# A nanobody against the UPF0102 protein KC871_01170

Our target was the bacterial UPF0102 protein KC871_01170.

Target sequence: MNTTQVGRQAEQAAVQWLLQNGYQIIDQNWQTRWCEIDIITKKANVIFFVEVRYRRNDAWGDGIDSITPRKLQQMQFAAELWLTQAKWSHDASLCAMAVAGQPPVVSAFIEL

Starting nanobody, numbered sequentially along its chain: QVKLQQSGGGLVQPGGSLRLSCAASESISTSSLSGWYRQAPGNQRELVATILSSGEAFYADSVKGRFTISRDNAKNTVYLQMNNLEPGDTAVYYCNLRRLFVDMRFKAYWGQGTQVTVSS

A model of the two together, with the target as the first chain:
């Protein structure tokens, strides 16, 4: 299974988990020339910006633990840009979702 | 929580200028997305301008070139400079702050509203 196929499967698992847990999917793979967001989802009038992190080794959780301060800044910028363009004036949150194994399974959903 | 205190509105003739201020009770520097919204009677509240935590500004098409949003981090204040005002700019103006906290949540705060009236 190549990297592109694994990435799509991991994102699909993330979306299914979010739907099963009461989230509404607003957008996936939102991109501009400066930034990107993997999943944008909504629950209880709050927007959640989700970074999906996949690892083959489902025994390890270091994908989420490896989000650097620079990555957080990039996520903050992307979130603020989306909030502006969508004219969303309520609360929002930056999140990460750890997906691991074959088949891909969500192992953690963490507000960052 | 963060409190937002607005000032600066009023009555002005078409073509005139006003500057709105929105002072925050806490620091608004690198953790804040700030904006101005307006609501005329019978209408939905609409976005006028935002300034990202990076300092980049965005404007509604209806005000582009006439309004300028800015931020003074030392005074914890966001401004909206409104030039060449038109009767269609008449509305209650609200400042909005989305502050990113350490738990990575953007919490929304609103000012009390300031009336701007443009009439001949």
């Amino acid at each position: 299974m190549n990297t592109t196929q694994v990435g799509r499967q991991a994102e699909q698992a993330a979306v299914q988990w979010l739907l099963q847990n009461g989230y509404q999917i607003i957008d996936q793979n939102w991109q501009t020339r400066w930034c990107e967001i993997d999943i944008i989802t909504k629950k209880a009038n709050v927007i959640f910006f989700v970074e999906v992190r996949y690892r083959r080794n489902d025994a390890w959780g270091d994908g989420i633990d490896s989000i650097t301060p620079r990555k957080l800044q990039q996520m903050q910028f992307a979130a603020e840009l989306w909030l502006t363009q969508a004219k969303w004036s309520h609360d929002a949150s930056l999140c990460a979702m750890a997906v691991a194994g074959q088949p891909p399974v969500v192992s953690a959903f963490i507000e960052l | 929580q963060v409190k937002l205190q607005q000032s600066g509105g009023g009555l002005v003739q078409p073509g005139g200028s006003l500057r709105l201020s929105c002072a925050a009770s806490e620091s608004i520097s690198t953790s804040s997305l700030s904006g101005w919204y307006r609501q005329a009677p019978g209408n939905q509240r609409e976005l006028v301008a935002t300034i990202l935590s990076s300092g980049e500004a965005f404007y509604a098409d209806s005000v582009k070139g006439r309004f300028t949003i800015s931020r003074d981090n030392a005074k914890n204040t966001v401004y909206l400079q409104m030039n060449n005002l038109e009767p269609g700019d008449t509305a209650v103006y609200y400042c909005n702050l989305r502050r990113l906290f350490v738990d990575m949540r953007f919490k929304a705060y609103w000012g009390q509203g300031t009336q701007v009236t443009v009439s001949s």

Every structure and binding effect you will meet here was computed, and none was measured.

## The edges of the interface

Adding Asp103Phe to the binder made no real difference to predicted binding. The aspartate, in CDR3, only grazed the target's Glu111 and Leu112, and the phenylalanine did the same. Its ring apparently found nothing to settle against, so we kept the starting design as our reference.

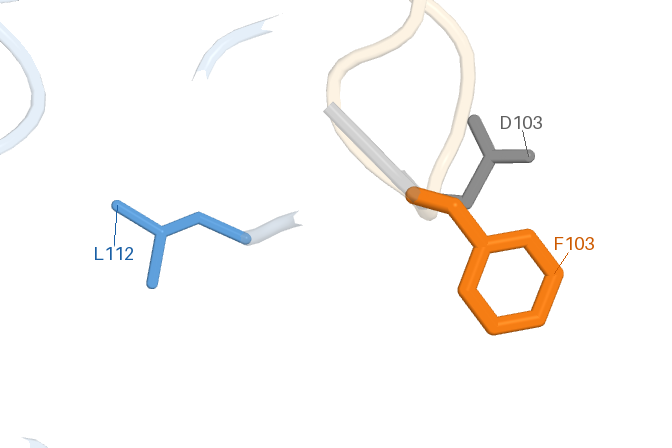
Asp103Phe beside the target's Leu112, with the old side chain in gray, the new one in orange and the target in blue, as in all the close-ups. In every panel, a dashed line is a polar contact in that particular model; the text goes by what most predictions agree on, which may be fewer bonds.

Grafting Thr30Ser onto the reference improved its modelled grip on the target. In CDR1, the threonine's backbone had hydrogen-bonded to the target's Gln76, whereas the serine scarcely reached that residue. The contacts did not explain the gain, but this design became the reference.

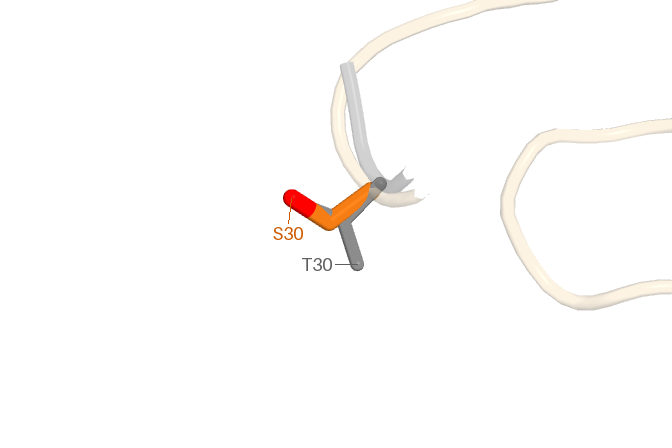
Thr30Ser, with no target residue near enough to be drawn.

With Ala108Ser introduced, the predicted affinity fell. This CDR3 alanine had rested on the target's His90 and made a backbone hydrogen bond to Asp91. Serine traded both for a bond to the backbone of Ser89. Elsewhere, the binder's Glu56 gained packing, but its Leu33 and Tyr37 lost some, and its Thr50 lost a hydrogen bond to the target's Thr84. The new hydroxyl may have nudged the whole binder out of position.

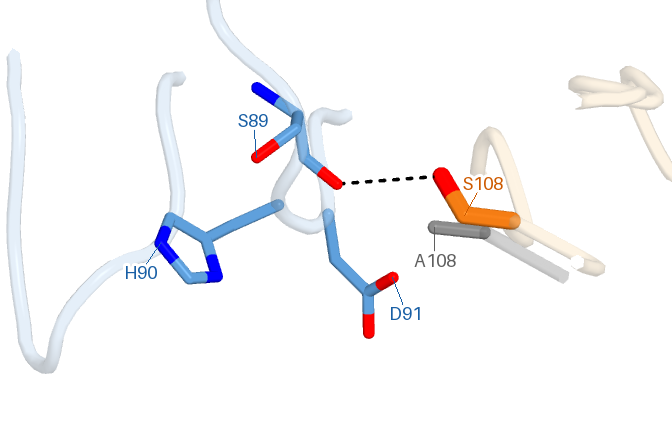
Ala108Ser with the target's Ser89, His90 and Asp91.

Adding Leu100Phe to CDR3 weakened the computed binding. Both side chains lay against the target's Gln76 and Leu94, and the binder's Arg98 even gained a hydrogen bond to the backbone of the target's His90. The contacts gave no clear reason for the loss, though a flat ring may have fitted less comfortably than a branched chain.

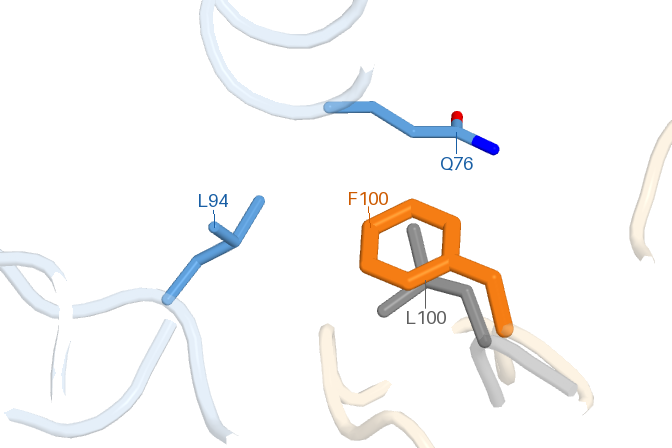
Leu100Phe with the target's Gln76 and Leu94.

## The target's helix and the loop after it

Grafting Phe58Ser onto the reference greatly loosened its predicted grip. The CDR2 phenylalanine had covered Leu81 and Thr84 on the target's helix. With serine, the complex could not be modelled with confidence, so we had no new contacts to read. Presumably so small and polar a residue could not replace the ring's nonpolar surface.

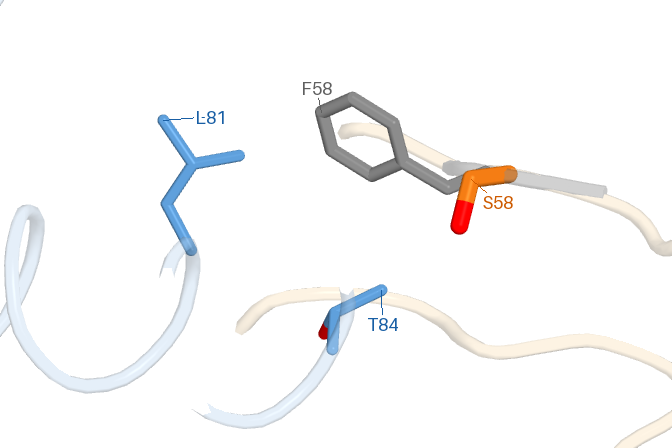
Phe58Ser with the target's Leu81 and Thr84.

With Arg98Leu introduced, the computed affinity rose sharply. In CDR3, arginine had leaned on the target's Ser89 and hydrogen-bonded to the backbone of Trp88. Leucine kept the packing and gave up the bond. Why might that help? Taking a charged group out of water is costly, and that bond may not have repaid the cost. This design, now carrying Thr30Ser/Arg98Leu, became the reference.

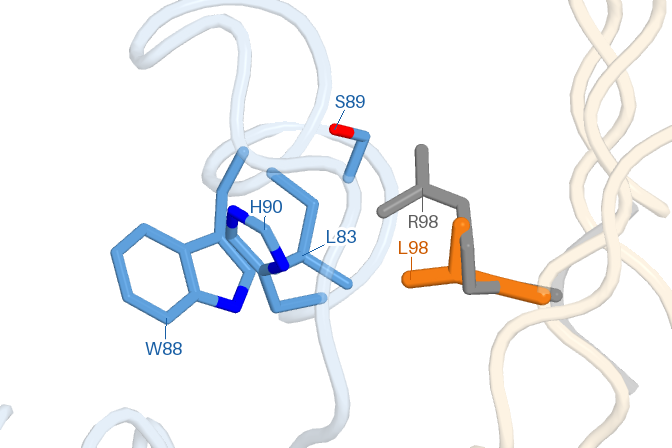
Arg98Leu with the target's Leu83, Trp88, Ser89 and His90.

Adding Phe106Ile left predicted binding about where it was. The CDR3 ring had touched the target's Ala79, Glu80, Leu83, Ala92 and Leu94. Isoleucine held only Ala92, including the hydrogen bond between their backbones, while the binder's Leu98 picked up Leu83. That neighbour may have made up for some of the lost packing. We did not carry the edit forward.

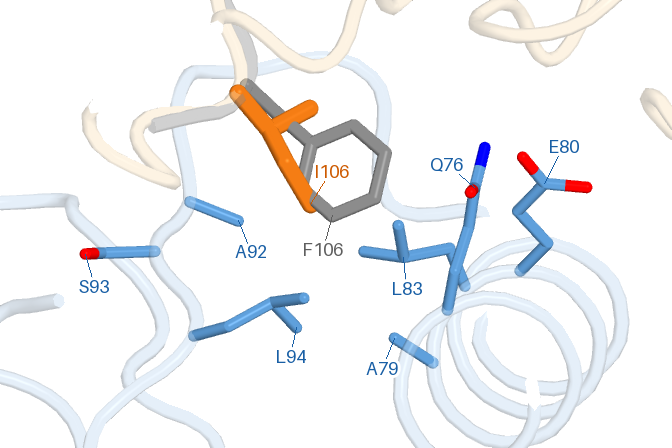
Phe106Ile among the target's Gln76, Ala79, Glu80, Leu83, Ala92, Ser93 and Leu94.

Grafting Leu33Lys onto the reference loosened its modelled grip considerably. This CDR1 leucine had sat against the target's Glu80 and Leu83. You might expect lysine to pair with the glutamate, but it merely lay against Glu80 and Thr84, with no salt bridge. The binder also lost Thr50's hydrogen bond and some packing from Leu98 and Phe106, suggesting that a long, charged chain unsettled its neighbours.

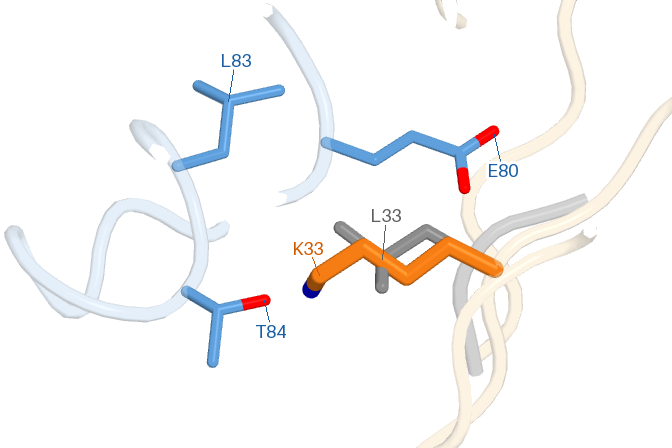
Leu33Lys with the target's Glu80, Leu83 and Thr84.

With Ser53Thr introduced, the predicted affinity held steady. Threonine preserved this CDR2 position's hydrogen bonds to the target's Gln76 and Glu80, so the hydroxyl seemed to do the same job with a methyl beside it. A backbone bond from the binder's Ser30 to Gln76, present in the current reference, disappeared at no evident cost. We kept the serine.

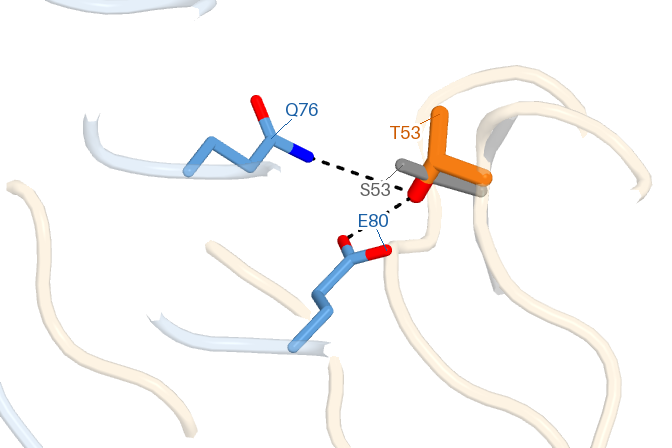
Ser53Thr with the target's Gln76 and Glu80.

Adding Leu33Tyr made the computed binding much weaker. Tyrosine kept leucine's contacts with the target's Glu80 and Leu83, and added packing and hydrogen bonds at Thr84. However, the binder's Phe106 came away from Leu83. The larger ring probably crowded this spot, and extra contacts were no guarantee of a better fit.

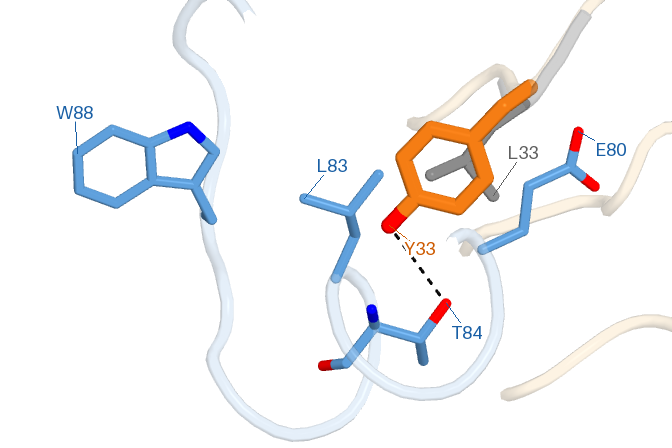
Leu33Tyr with the target's Glu80, Leu83, Thr84 and Trp88.

## CDR3 along the target's strands and loops

Grafting Asp103Phe onto the current reference greatly loosened its predicted grip, although the same edit had been neutral in the starting design. Aspartate had brushed the target's Leu112, and phenylalanine only brushed Leu94, Glu111 and Leu112. Farther away, the binder's Thr50 lost its bond to the target's Thr84. The local contacts did not account for so large a drop, but the edit's effect evidently depended on the rest of the binder.

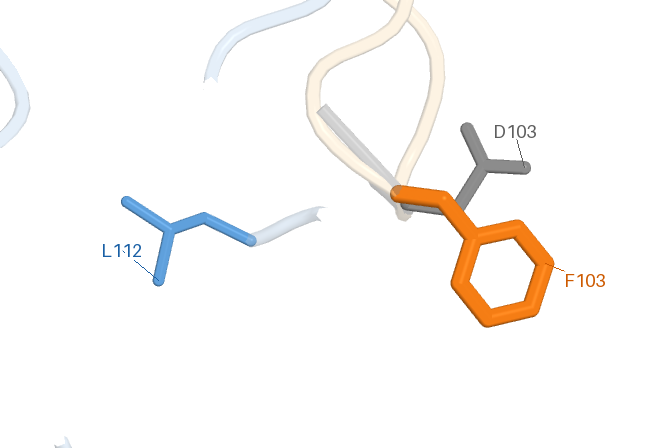
Asp103Phe beside the target's Leu112.

With Leu100Gln introduced, the modelled affinity fell steeply. Glutamine hydrogen-bonded to the target's Gln76 but gave up leucine's packing on Leu94. The binder's Met104 gained a backbone bond to the target's Leu112, while its Ser30 and Thr50 lost hydrogen bonds and its Phe106 left the target's Ala79. A polar amide seemed a poor substitute for nonpolar contact with Leu94.

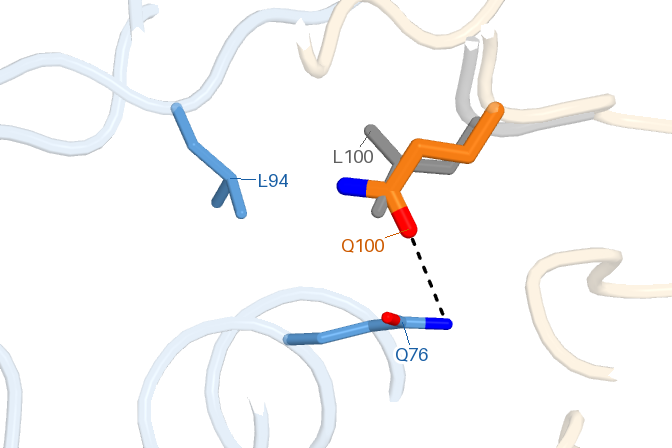
Leu100Gln with the target's Gln76 and Leu94.

Adding Asn96Glu weakened predicted binding. At the base of CDR3, asparagine had hardly met the target's Ser89. Glutamate pressed against it, but the binder's Leu98 lost its own contact there, and Thr50 again lost its hydrogen bond. The longer side chain may have displaced the leucine while bringing in a charge with no partner.

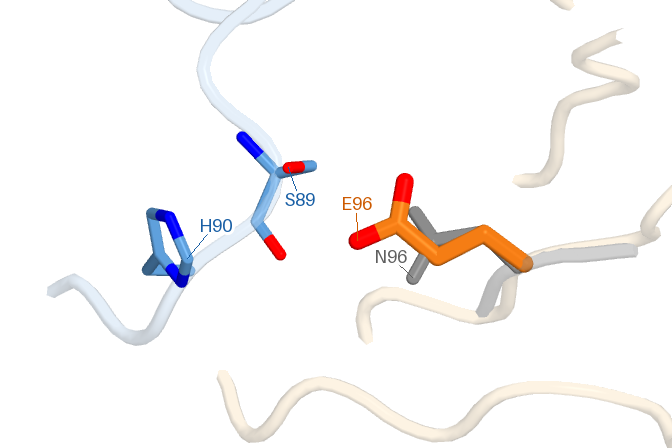
Asn96Glu with the target's Ser89 and His90.

Grafting Leu100Tyr onto the reference loosened its computed grip substantially. Tyrosine stayed on the target's Leu94 and reached the backbone of Leu112 with a hydrogen bond, but it left Gln76, and the binder's Met104 lost its packing on Leu94. Taken with phenylalanine and glutamine, this suggested that the site needed leucine's shape as well as its nonpolar character.

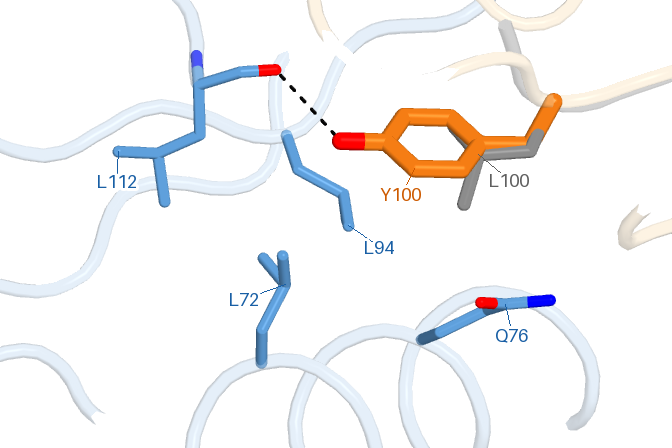
Leu100Tyr with the target's Leu72, Gln76, Leu94 and Leu112.

With Arg105Gln introduced, the predicted affinity hardly moved. The arginine had formed a salt bridge with the target's Glu111 in the starting design, but in this reference it only skimmed Ala92, Ser93 and Glu111. Glutamine made a hydrogen bond to Glu111, perhaps too exposed to water to count for much. We kept the arginine.

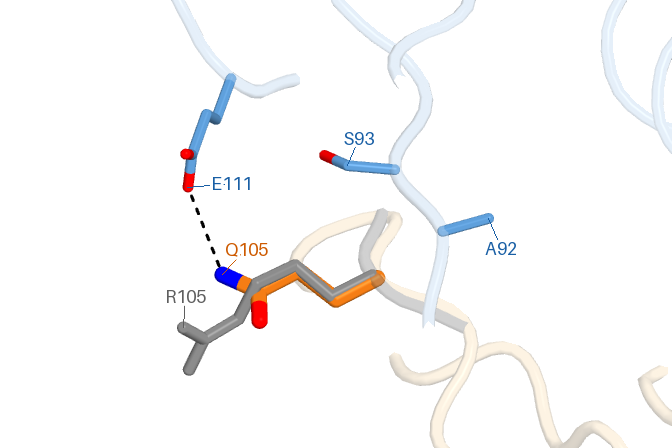
Arg105Gln with the target's Ala92, Ser93 and Glu111.

## The helix face from Gln76 to Thr84

Adding Ser54Gln to CDR2 made no appreciable difference to modelled binding. Serine and glutamine both lay against the target's Phe77, and the longer side chain found no new partner. The position appeared tolerant, and the reference stood.

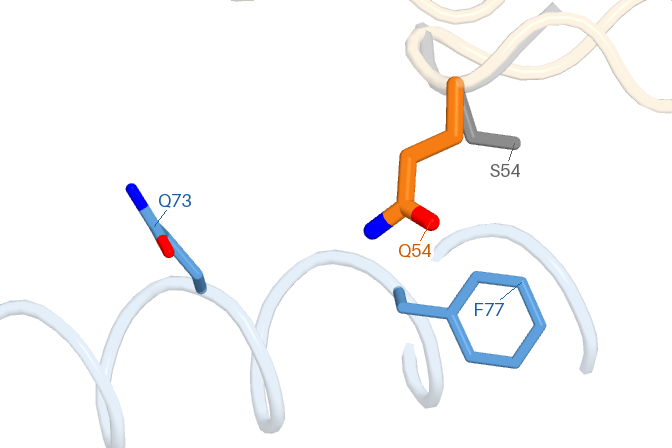
Ser54Gln with the target's Gln73 and Phe77.

Grafting Leu33Val onto the reference greatly loosened its predicted grip. Valine still touched the target's Glu80 but no longer reached Leu83. The binder also lost the hydrogen bonds from Thr50 to the target's Thr84 and from Ser53 to Gln76. Since a shorter, a bulkier and a charged residue had all fared badly, the likely requirement was a nonpolar side chain of just leucine's size.

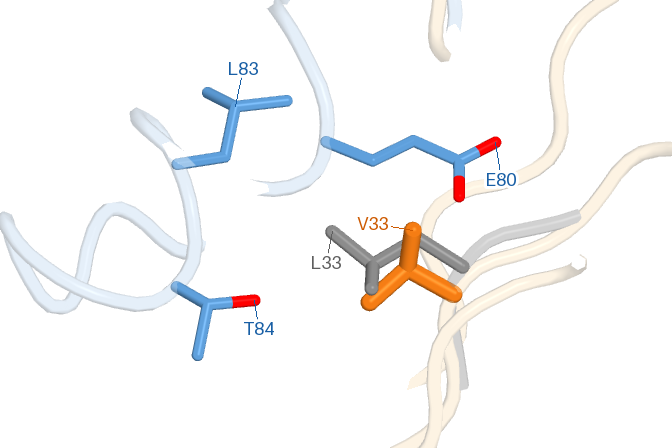
Leu33Val with the target's Glu80, Leu83 and Thr84.

With Phe106Tyr introduced, the computed affinity rose. Tyrosine kept the packing on the target's Glu80, Ala92 and Leu94, along with the backbone bond to Ala92. It let go of Ala79 and Leu83 but gained a hydrogen bond to Glu80. Isoleucine had already shown that some packing here was dispensable, so the gain plausibly came from placing a hydroxyl beside that carboxylate. This design became the reference.

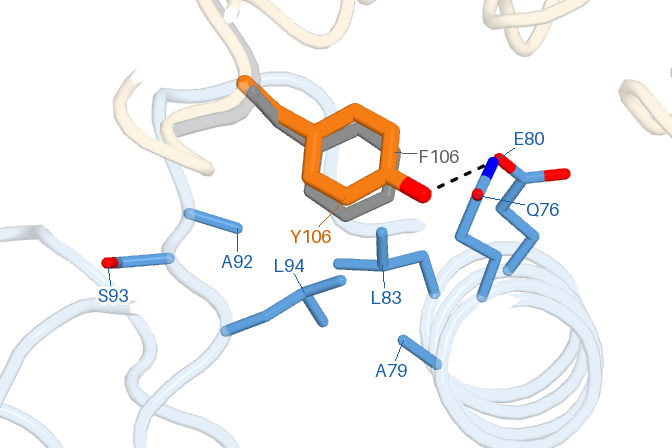
Phe106Tyr among the target's Gln76, Ala79, Glu80, Leu83, Ala92, Ser93 and Leu94.

Adding Glu56Leu left predicted binding essentially unchanged. The CDR2 glutamate had been only at the fringe of the target's Phe77, and leucine settled against the ring. That was a reasonable chemical match, but perhaps too peripheral to matter, and we did not keep it.

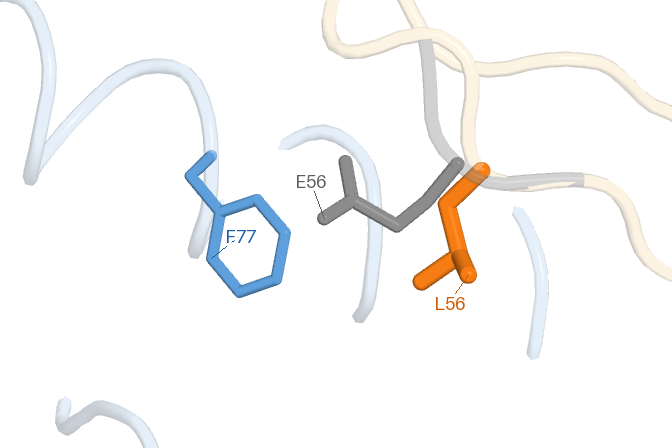
Glu56Leu with the target's Phe77.

## What this target asks of a binder

Our best design carried Thr30Ser/Arg98Leu/Phe106Tyr. It was predicted to bind far better than the starting nanobody, and its interface was modelled with confidence.

Final sequence: QVKLQQSGGGLVQPGGSLRLSCAASESISSSSLSGWYRQAPGNQRELVATILSSGEAFYADSVKGRFTISRDNAKNTVYLQMNNLEPGDTAVYYCNLLRLFVDMRYKAYWGQGTQVTVSS

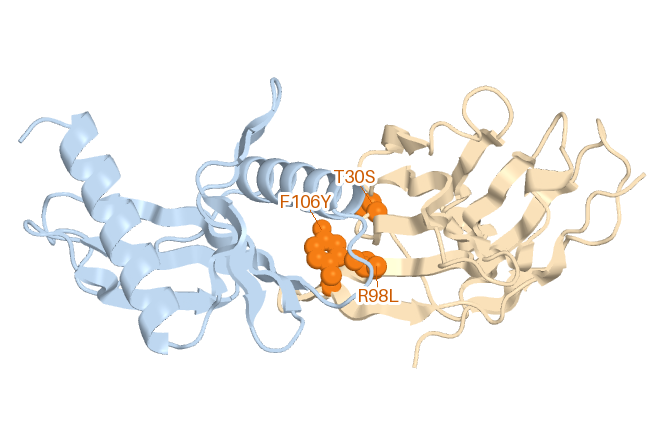
The whole final complex, with the target in pale blue, the binder in pale orange and the side chains that differ from the start as orange spheres.

So what did the predictions favor? First, they favored well-fitted nonpolar side chains: the binder's Leu33 on the target's Glu80 and Leu83, its Phe58 on Leu81 and Thr84, and its Leu100 on Gln76 and Leu94. Every replacement tried at those positions lowered predicted affinity. Beside the target's loop, they favored a small alanine at binder position 108 and leucine over arginine at 98, the edit with the largest modelled gain.

Second, they favored hydroxyls that met a partner on the helix without disturbing the fit: the binder's Tyr106, and serine or threonine at 53, both facing the target's Glu80. The binder's Thr50 was never edited, but its bond to the target's Thr84 vanished in many designs predicted to be weaker. The best design also kept backbone pairing from its Met104 and Tyr106 to the target's Leu94 and Ala92, and salt bridges from its Arg105 and Lys107 to Glu111 and Asp91. Serine was preferred at binder position 30 for reasons that stayed unclear, while 54, 56 and 105 tolerated the changes tried.

Finally, the predictions argued against new charges at binder positions 33 and 96, rings at 33 and 100, phenylalanine at 103, and shrinking the side chains at 33 and 58. Above all, they discouraged gaining a hydrogen bond at the expense of the packing around those closely fitted leucines.